Side-chain changes in a nanobody designed against Enhancer of rudimentary homolog

The target was Enhancer of rudimentary homolog: QSHTILLVQPTKRPEGRTYADYESVNECMEGVCKMYEEHLKRMNPNSPSITYDISQLFDFIDDLADLSCLVYRADTQTYQPYNKDWIKEKIYVLLRRQAQQAGK

The starting nanobody, numbered sequentially rather than by an antibody scheme, was: EVQLVESGGGLVKPGGSLRLSCAASGFTVSSVITAWFRQAPGKEREFVSAINAGGSTSYARSVKGRFTISRDNAKNSLYLQMNSLRAEDTAVYYCAAKRVRMDGDRVEIIYYWGQGTLVTVSS

Computed backbone of the complex, before any changes:
């Protein structure tokens, strides 16, 4: 488990910058997915389910002015930064695993 | 058919303990993210605790250290042990499950909710 800090800048205005911290990379990636899920819920507030193509989630990430995370490395006692492309790859793996575990 | 049935709610004094149960059918609790939410009168439903398929747990700041989520895979059930209860914990508690399905790159996320069990913390 690696403490992970998510850095979000929704628009080009730096005053909109926020962060959140998580106990692991997987919890952080779940947090990013939740951001998109909440975005979709605002568009369809009474639906019991959410449906999208993964490309739509990736477009949402690309439309953020910045999205990155800092992952703690115990061996160096430092935080390693990762960008949008890395985050997208981790999210895809996470969603595939969650779908396989749900008993397709 | 997916069903979640909560039980174990009741009246308890401040400082007391209560254990909530959620019996699941139609899916395996260890295959999805399962969670507890609560809704106090006049307030929006809020997150309490979750456990993912791999067994990693998370908690709302207001309950961390006092509440423990767990599951029993043999009974296909989810539990919430609530200790050191406070008046602010009074709410209807809901069991929830989040299932992810994928068909190629198409993602579907389905939420299931129980009917809730009332917890009242009062002198």
């Amino acid at each position: 488990q690696s403490h992970t800090i998510l850095l979000v800048q929704p628009t080009k205005r730096p005053e909109g910058r926020t962060y959140a911290d998580y106990e692991s990379v997987n919890e952080c990636m779940e947090g990013v997915c939740k951001m998109y899920e909440e975005h979709l819920k605002r568009m369809n507030p009474n639906s019991p389910s959410i449906t999208y193509d993964i490309s739509q989630l990736f477009d949402f990430i690309d439309d953020l002015a910045d999205l990155s995370c800092l992952v703690y490395r115990a061996d160096t006692q430092t935080y390693q930064p990762y960008n949008k492309d890395w985050i997208k790859e981790k999210i895809y793996v996470l969603l595939r695993r969650q779908a396989q575990q749900a008993g397709k | 058919e997916v069903q979640l049935v909560e039980s174990g709610g009741g009246l308890v004094k401040p400082g007391g303990s209560l254990r909530l149960s959620c019996a699941a059918s139609g899916f395996t609790v260890s295959s999805v993210i399962t969670a507890w939410f609560r809704q106090a009168p006049g307030k929006e439903r809020e997150f309490v605790s979750a456990i993912n398929a791999g067994g990693s747990t998370s908690y709302a700041r207001s309950v961390k250290g006092r509440f423990t989520i767990s599951r029993d895979n043999a009974k296909n059930s989810l539990y919430l042990q609530m200790n050191s209860l406070r008046a602010e914990d009074t709410a209807v508690y809901y069991c929830a499950a989040k299932r992810v399905r994928m068909d190629g790159d198409r993602v579907e996320i389905i939420y299931y909710w129980g009917q809730g069990t009332l917890v009242t913390v009062s002198s």

All structures and binding outcomes here were predicted, not measured.

The first variant, Tyr111Arg in CDR3, was predicted to bind about as tightly as the starting design. The tyrosine had hydrogen-bonded to target Glu37, rested against Lys41 and Ile50, and made a backbone bond with Pro48. Arginine exchanged all this for a salt bridge with Glu37, apparently an even trade, and was not kept.

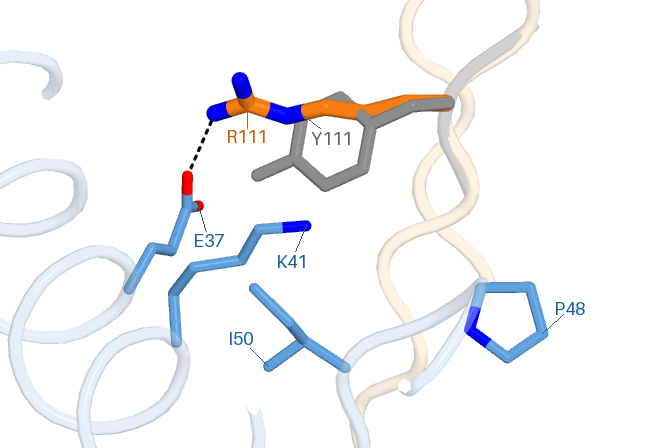
Tyr111Arg near target Glu37, Lys41, Pro48 and Ile50, with the old side chain gray, the new one orange and target residues blue. In every panel, a dashed line is a polar contact in that particular model; the text counts only contacts that most of the models share.

Ile110Tyr + Tyr111Lys also performed on a par with the starting design in silico. Tyr110 lay against target Ser49, which isoleucine had only grazed, while Lys111 retained just faint contact with target Glu37 and Pro48. A gain at one position may have offset a loss at the other. Neither change was adopted.

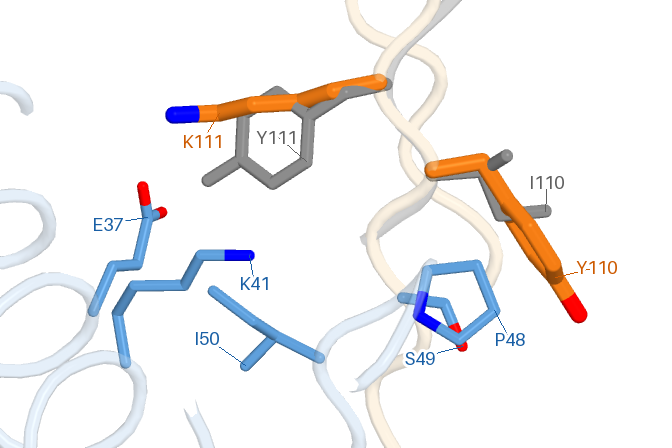
Ile110Tyr + Tyr111Lys beside target Glu37, Lys41, Pro48, Ser49 and Ile50.

With Val100His in CDR3, the nanobody was predicted to bind more weakly, so valine stayed. Both side chains packed against target Gln98, and histidine added a hydrogen bond to it. The contacts alone did not explain the loss, although a compact nonpolar group may suit this helical surface better than a polar ring.

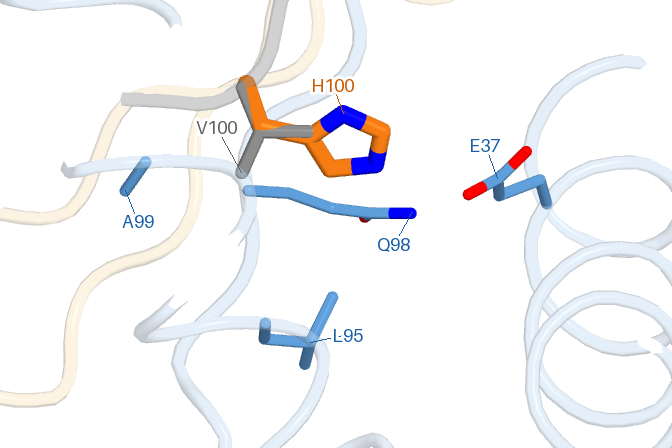
Val100His among target Glu37, Leu95, Gln98 and Ala99.

Ser31Asn + Arg101Tyr, in CDR1 and CDR3 respectively, outperformed the starting design in silico and became the best design so far. Ser31 had brushed target Gln101 and Ala102, and Asn31 brushed only Gln101. Position 101 of the binder hardly reached target Ala99 with either side chain. Such marginal contacts neither explained the gain nor showed which change was responsible.

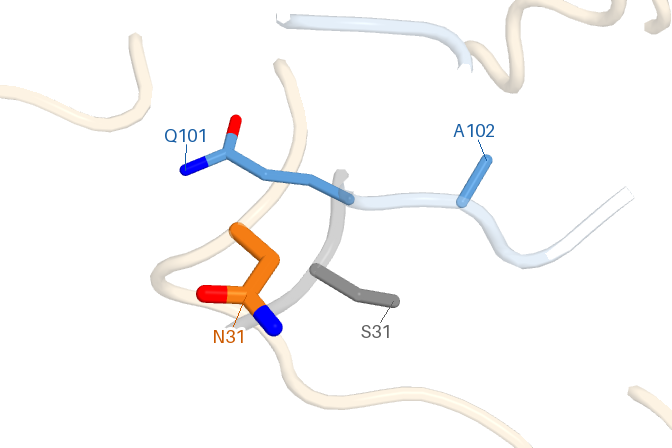
Ser31Asn next to target Gln101 and Ala102.

The CDR3 pair Asp105Val + Val107His underperformed that new design in silico and was dropped. Asp105 and Val107 had bonded backbone to backbone with target Ile54 and Tyr52, respectively, and packed against them. In the variant the nanobody shifted, leaving Val105 without a stable contact while His107 took over the bond to Ile54. Hydrogen bonds to target Glu30 and Ala102 disappeared, and although framework Glu44 gained a salt bridge with target Arg42, binder Arg45 approached the like-charged target Lys41. Together the changes seemed to have disturbed the loop's alignment with the target strand.

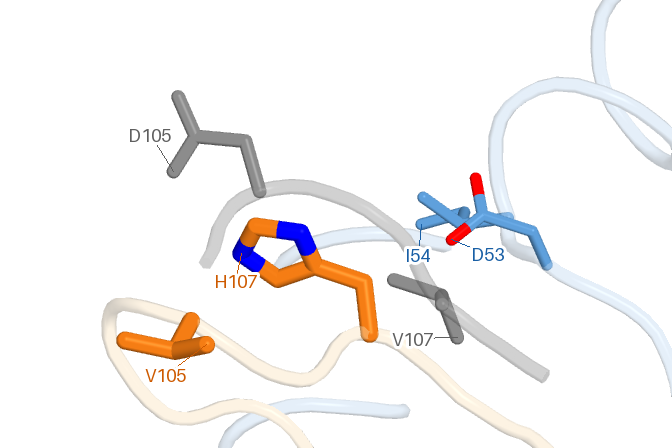
Asp105Val + Val107His near target Asp53 and Ile54, with the old binder superimposed on the new pose.

Asn31Tyr in CDR1 left predicted binding essentially unchanged. The larger ring packed against target Gln101, which asparagine had only skimmed, but the added contact brought no evident benefit and Asn31 remained.

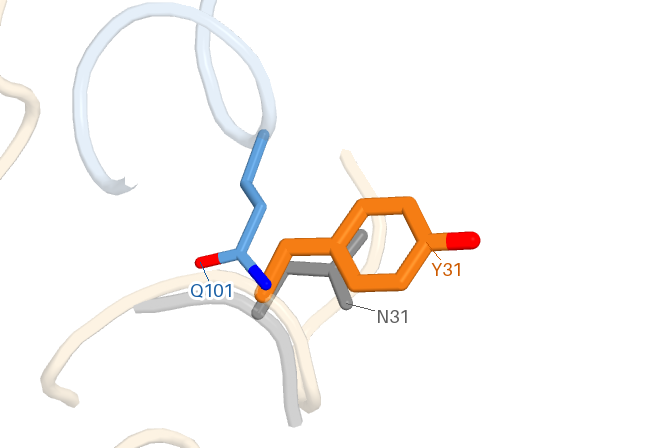
Asn31Tyr beside target Gln101.

Lys98Arg in CDR3 was predicted to bind more tightly and was carried forward. Arginine preserved the lysine's salt bridge with target Glu37 and added a hydrogen bond to target Gln98, plausibly because its broad guanidinium group can serve several partners at once. Elsewhere, binder Asn31 gained packing and a hydrogen bond with target Gln101, and binder Glu108 bonded to target Ser49, so the benefit may have been spread across the interface.

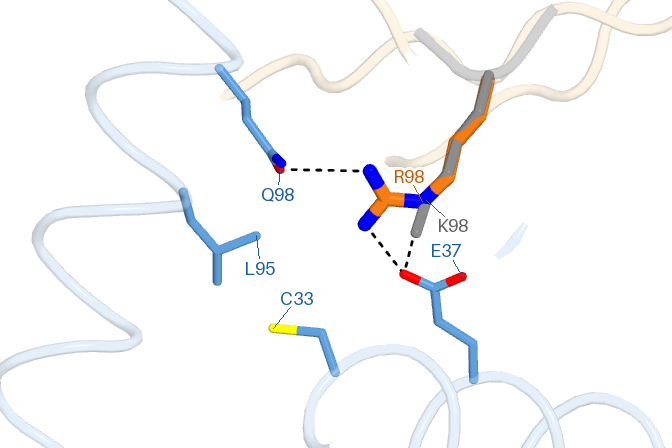
Lys98Arg among target Cys33, Glu37, Leu95 and Gln98.

In CDR2, Asn52Ala underperformed the best design so far in silico and was discarded. Asparagine had both hydrogen-bonded to and packed against target Glu30, whereas alanine, which has no polar side-chain group, lay against Glu27. The backbone of binder Gly55 and Ser56 formed new bonds to Glu27, while binder Arg98 lost its bond to target Gln98. The new contacts apparently could not replace those given up.

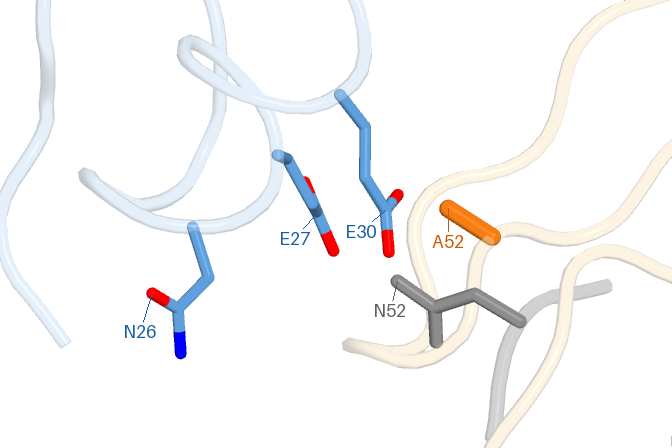
Asn52Ala facing target Asn26, Glu27 and Glu30.

The CDR3 variant Ile109Leu was predicted to bind much more weakly, and isoleucine was retained. Leucine kept the packing against target Glu37 and the backbone bond with Ile50, and even added packing against Ile50. The losses lay nearby: binder Glu108 let go of target Ser49 and Thr51, and binder Arg98 no longer bonded to target Gln98. Isoleucine branches at its beta carbon and favors an extended backbone, so it may have held this stretch in a shape that its isomer did not.

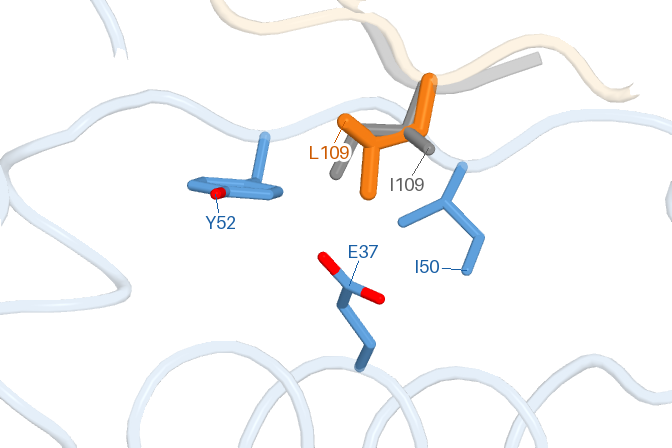
Ile109Leu with target Glu37, Ile50 and Tyr52.

Arg98Asn + Ile109Asp underperformed by a wide margin in silico and was set aside. Both original residues had contacted target Glu37. The nanobody now sat in a different pose, with Asn98 hydrogen-bonded to target Tyr92 and Asp109 in a salt bridge with target Arg96. Removing a positive charge and adding a negative one near Glu37 probably disfavored the original arrangement, though the two effects could not be separated.

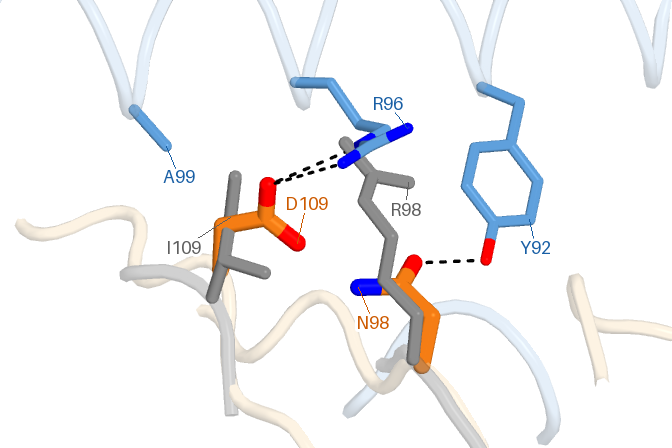
Arg98Asn + Ile109Asp near target Tyr92, Arg96 and Ala99, with the old binder superimposed on the new pose.

Gly104Asp in CDR3 made no appreciable difference to predicted binding and was not taken up. Both residues hydrogen-bonded to target Arg96 through their backbone, and the new carboxylate formed no salt bridge despite the nearby positive charge.

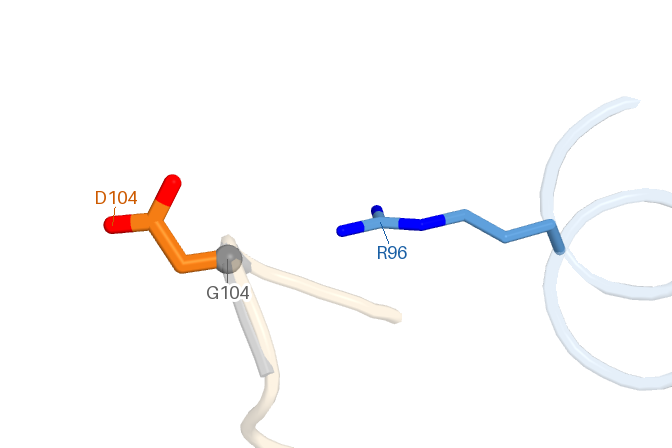
Gly104Asp beside target Arg96.

For Val32Pro + Arg98Tyr, the prediction was far weaker binding, and neither change was kept. Val32 in CDR1 had only grazed target Ala102, while Arg98 had engaged target Glu37 and Gln98. The variant could not be placed reliably on the target, so its contacts were unknown. Tyrosine cannot form the salt bridge and proline restricts the backbone, and either could have contributed.

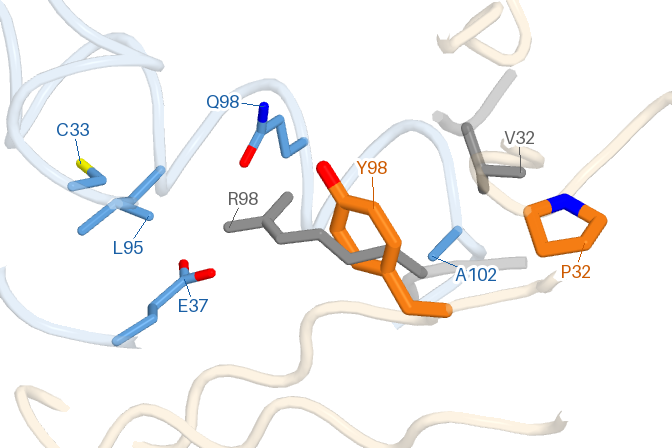
Val32Pro + Arg98Tyr with target Cys33, Glu37, Leu95, Gln98 and Ala102.

Gly104Val roughly matched the best design so far in silico, leaving glycine in place. The backbone bond to target Arg96 again persisted. The similar results for glycine, aspartate and valine suggested that the main chain mattered more here than the side chain.

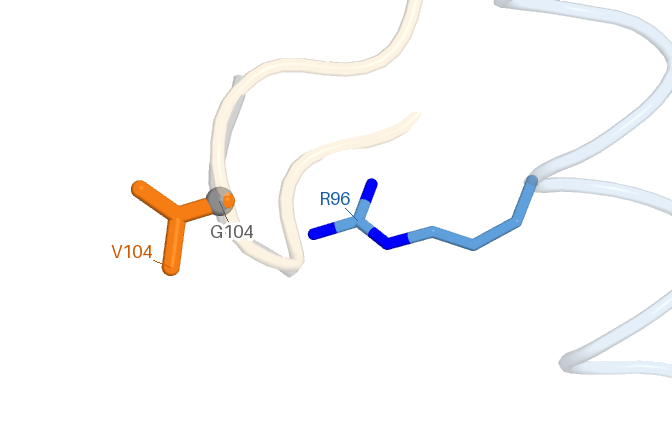
Gly104Val beside target Arg96.

With Gly54Glu in CDR2, the nanobody was predicted to bind more tightly, and this became the best design so far. Glycine had made no lasting contact, whereas glutamate hydrogen-bonded to target Ser24 and Asn26 and packed against the latter. Binder Ser56 and Thr57 also picked up contacts with target Glu23, although hydrogen bonds from binder Asn31 to target Gln101 and from Ser56 to target Glu27 were lost. A long hydrogen-bond acceptor seemed able to reach neutral polar partners on this otherwise acidic patch.

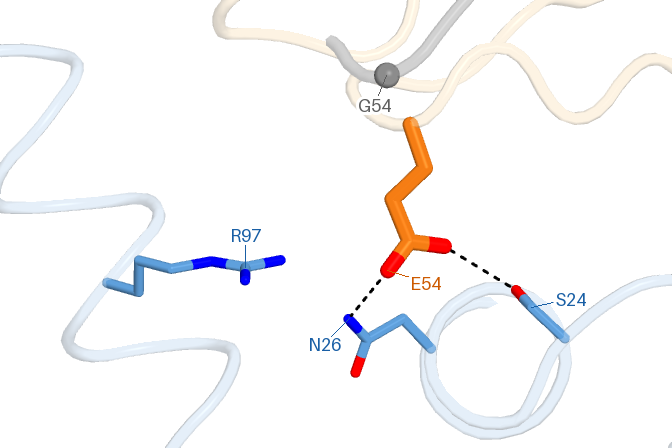
Gly54Glu near target Ser24, Asn26 and Arg97.

Ile109Tyr greatly underperformed that design in silico and was rejected. Tyrosine kept the isoleucine's contacts with target Glu37 and Ile50, added packing against Ile50 and Tyr52, and hydrogen-bonded to Tyr52. Despite some further gains elsewhere, binder Thr57, Asp105 and Arg106 lost contacts with target Glu23, Tyr92 and Thr51, respectively. As with leucine, more local contact came with losses at other positions, suggesting that shape counted for more than contact area.

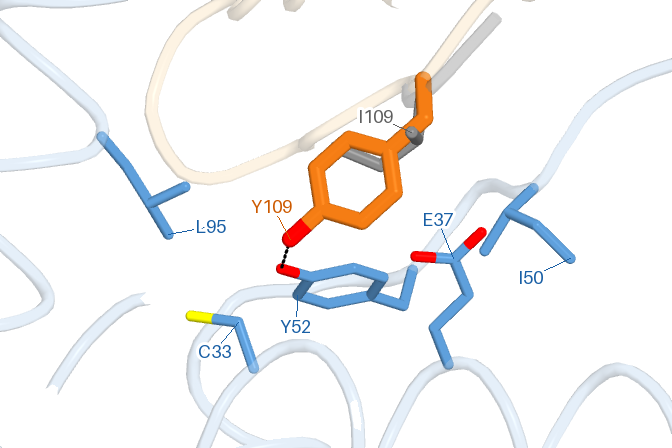
Ile109Tyr among target Cys33, Glu37, Ile50, Tyr52 and Leu95.

Asn52His in CDR2 was predicted to bind more weakly, so asparagine stayed. Histidine still hydrogen-bonded to target Glu30 but packed against Glu27 instead. Binder Asn31 regained its bond to target Gln101, yet binder Glu54 lost its bond to target Ser24 and its packing against Asn26, and binder Ser56 came away from target Glu23. The bulkier ring may have displaced the neighboring part of the loop.

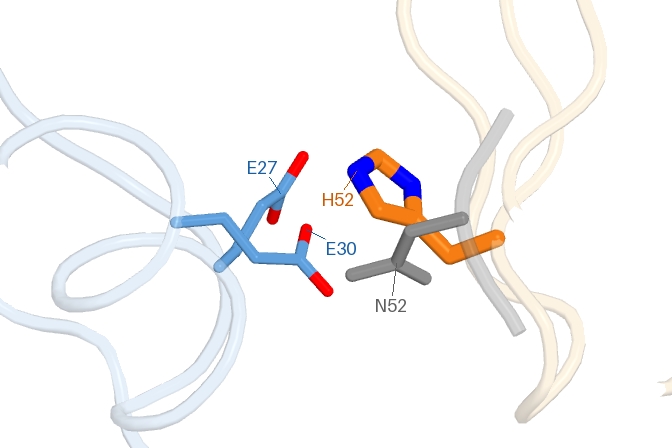
Asn52His facing target Glu27 and Glu30.

The best design overall carried Ser31Asn + Gly54Glu + Lys98Arg + Arg101Tyr and was predicted to bind much more tightly than the starting nanobody, with a confidently modelled interface. Its sequence was: EVQLVESGGGLVKPGGSLRLSCAASGFTVSNVITAWFRQAPGKEREFVSAINAEGSTSYARSVKGRFTISRDNAKNSLYLQMNSLRAEDTAVYYCAARRVYMDGDRVEIIYYWGQGTLVTVSS

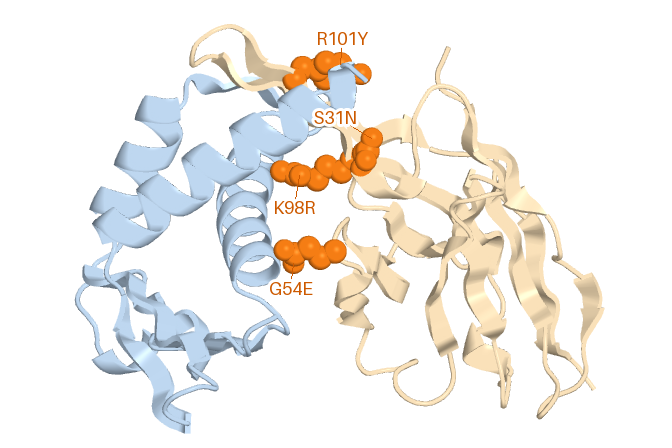
The final complex, with the target pale blue, the binder pale orange and the side chains of Ser31Asn + Gly54Glu + Lys98Arg + Arg101Tyr as orange spheres.

Taken together, the predictions favored a CDR3 running alongside the target strand, with binder Asp105, Val107 and Ile109 bonded backbone to backbone with target Ile54, Tyr52 and Ile50. Beta-branched isoleucine was strongly preferred at 109 over leucine or tyrosine. Binder position 98 did best with arginine paired to target Glu37, although its extra bond to target Gln98 did not appear in the final model. Nonpolar Val100 and Met102 of the binder lay against the target helix from Leu95 to Ala99. In CDR2, the models favored a compact amide at 52 for target Glu30 and glutamate at 54 for target Ser24 and Asn26. Binder Asn31 and Tyr101 were supported only as a pair, while positions 104, 110 and 111 tolerated the changes tried without benefit. The predictions argued against replacing Ile109, putting histidine at 100, or putting alanine or histidine at 52, and against the paired changes that removed the positive charge at 98 or altered 105 and 107 together.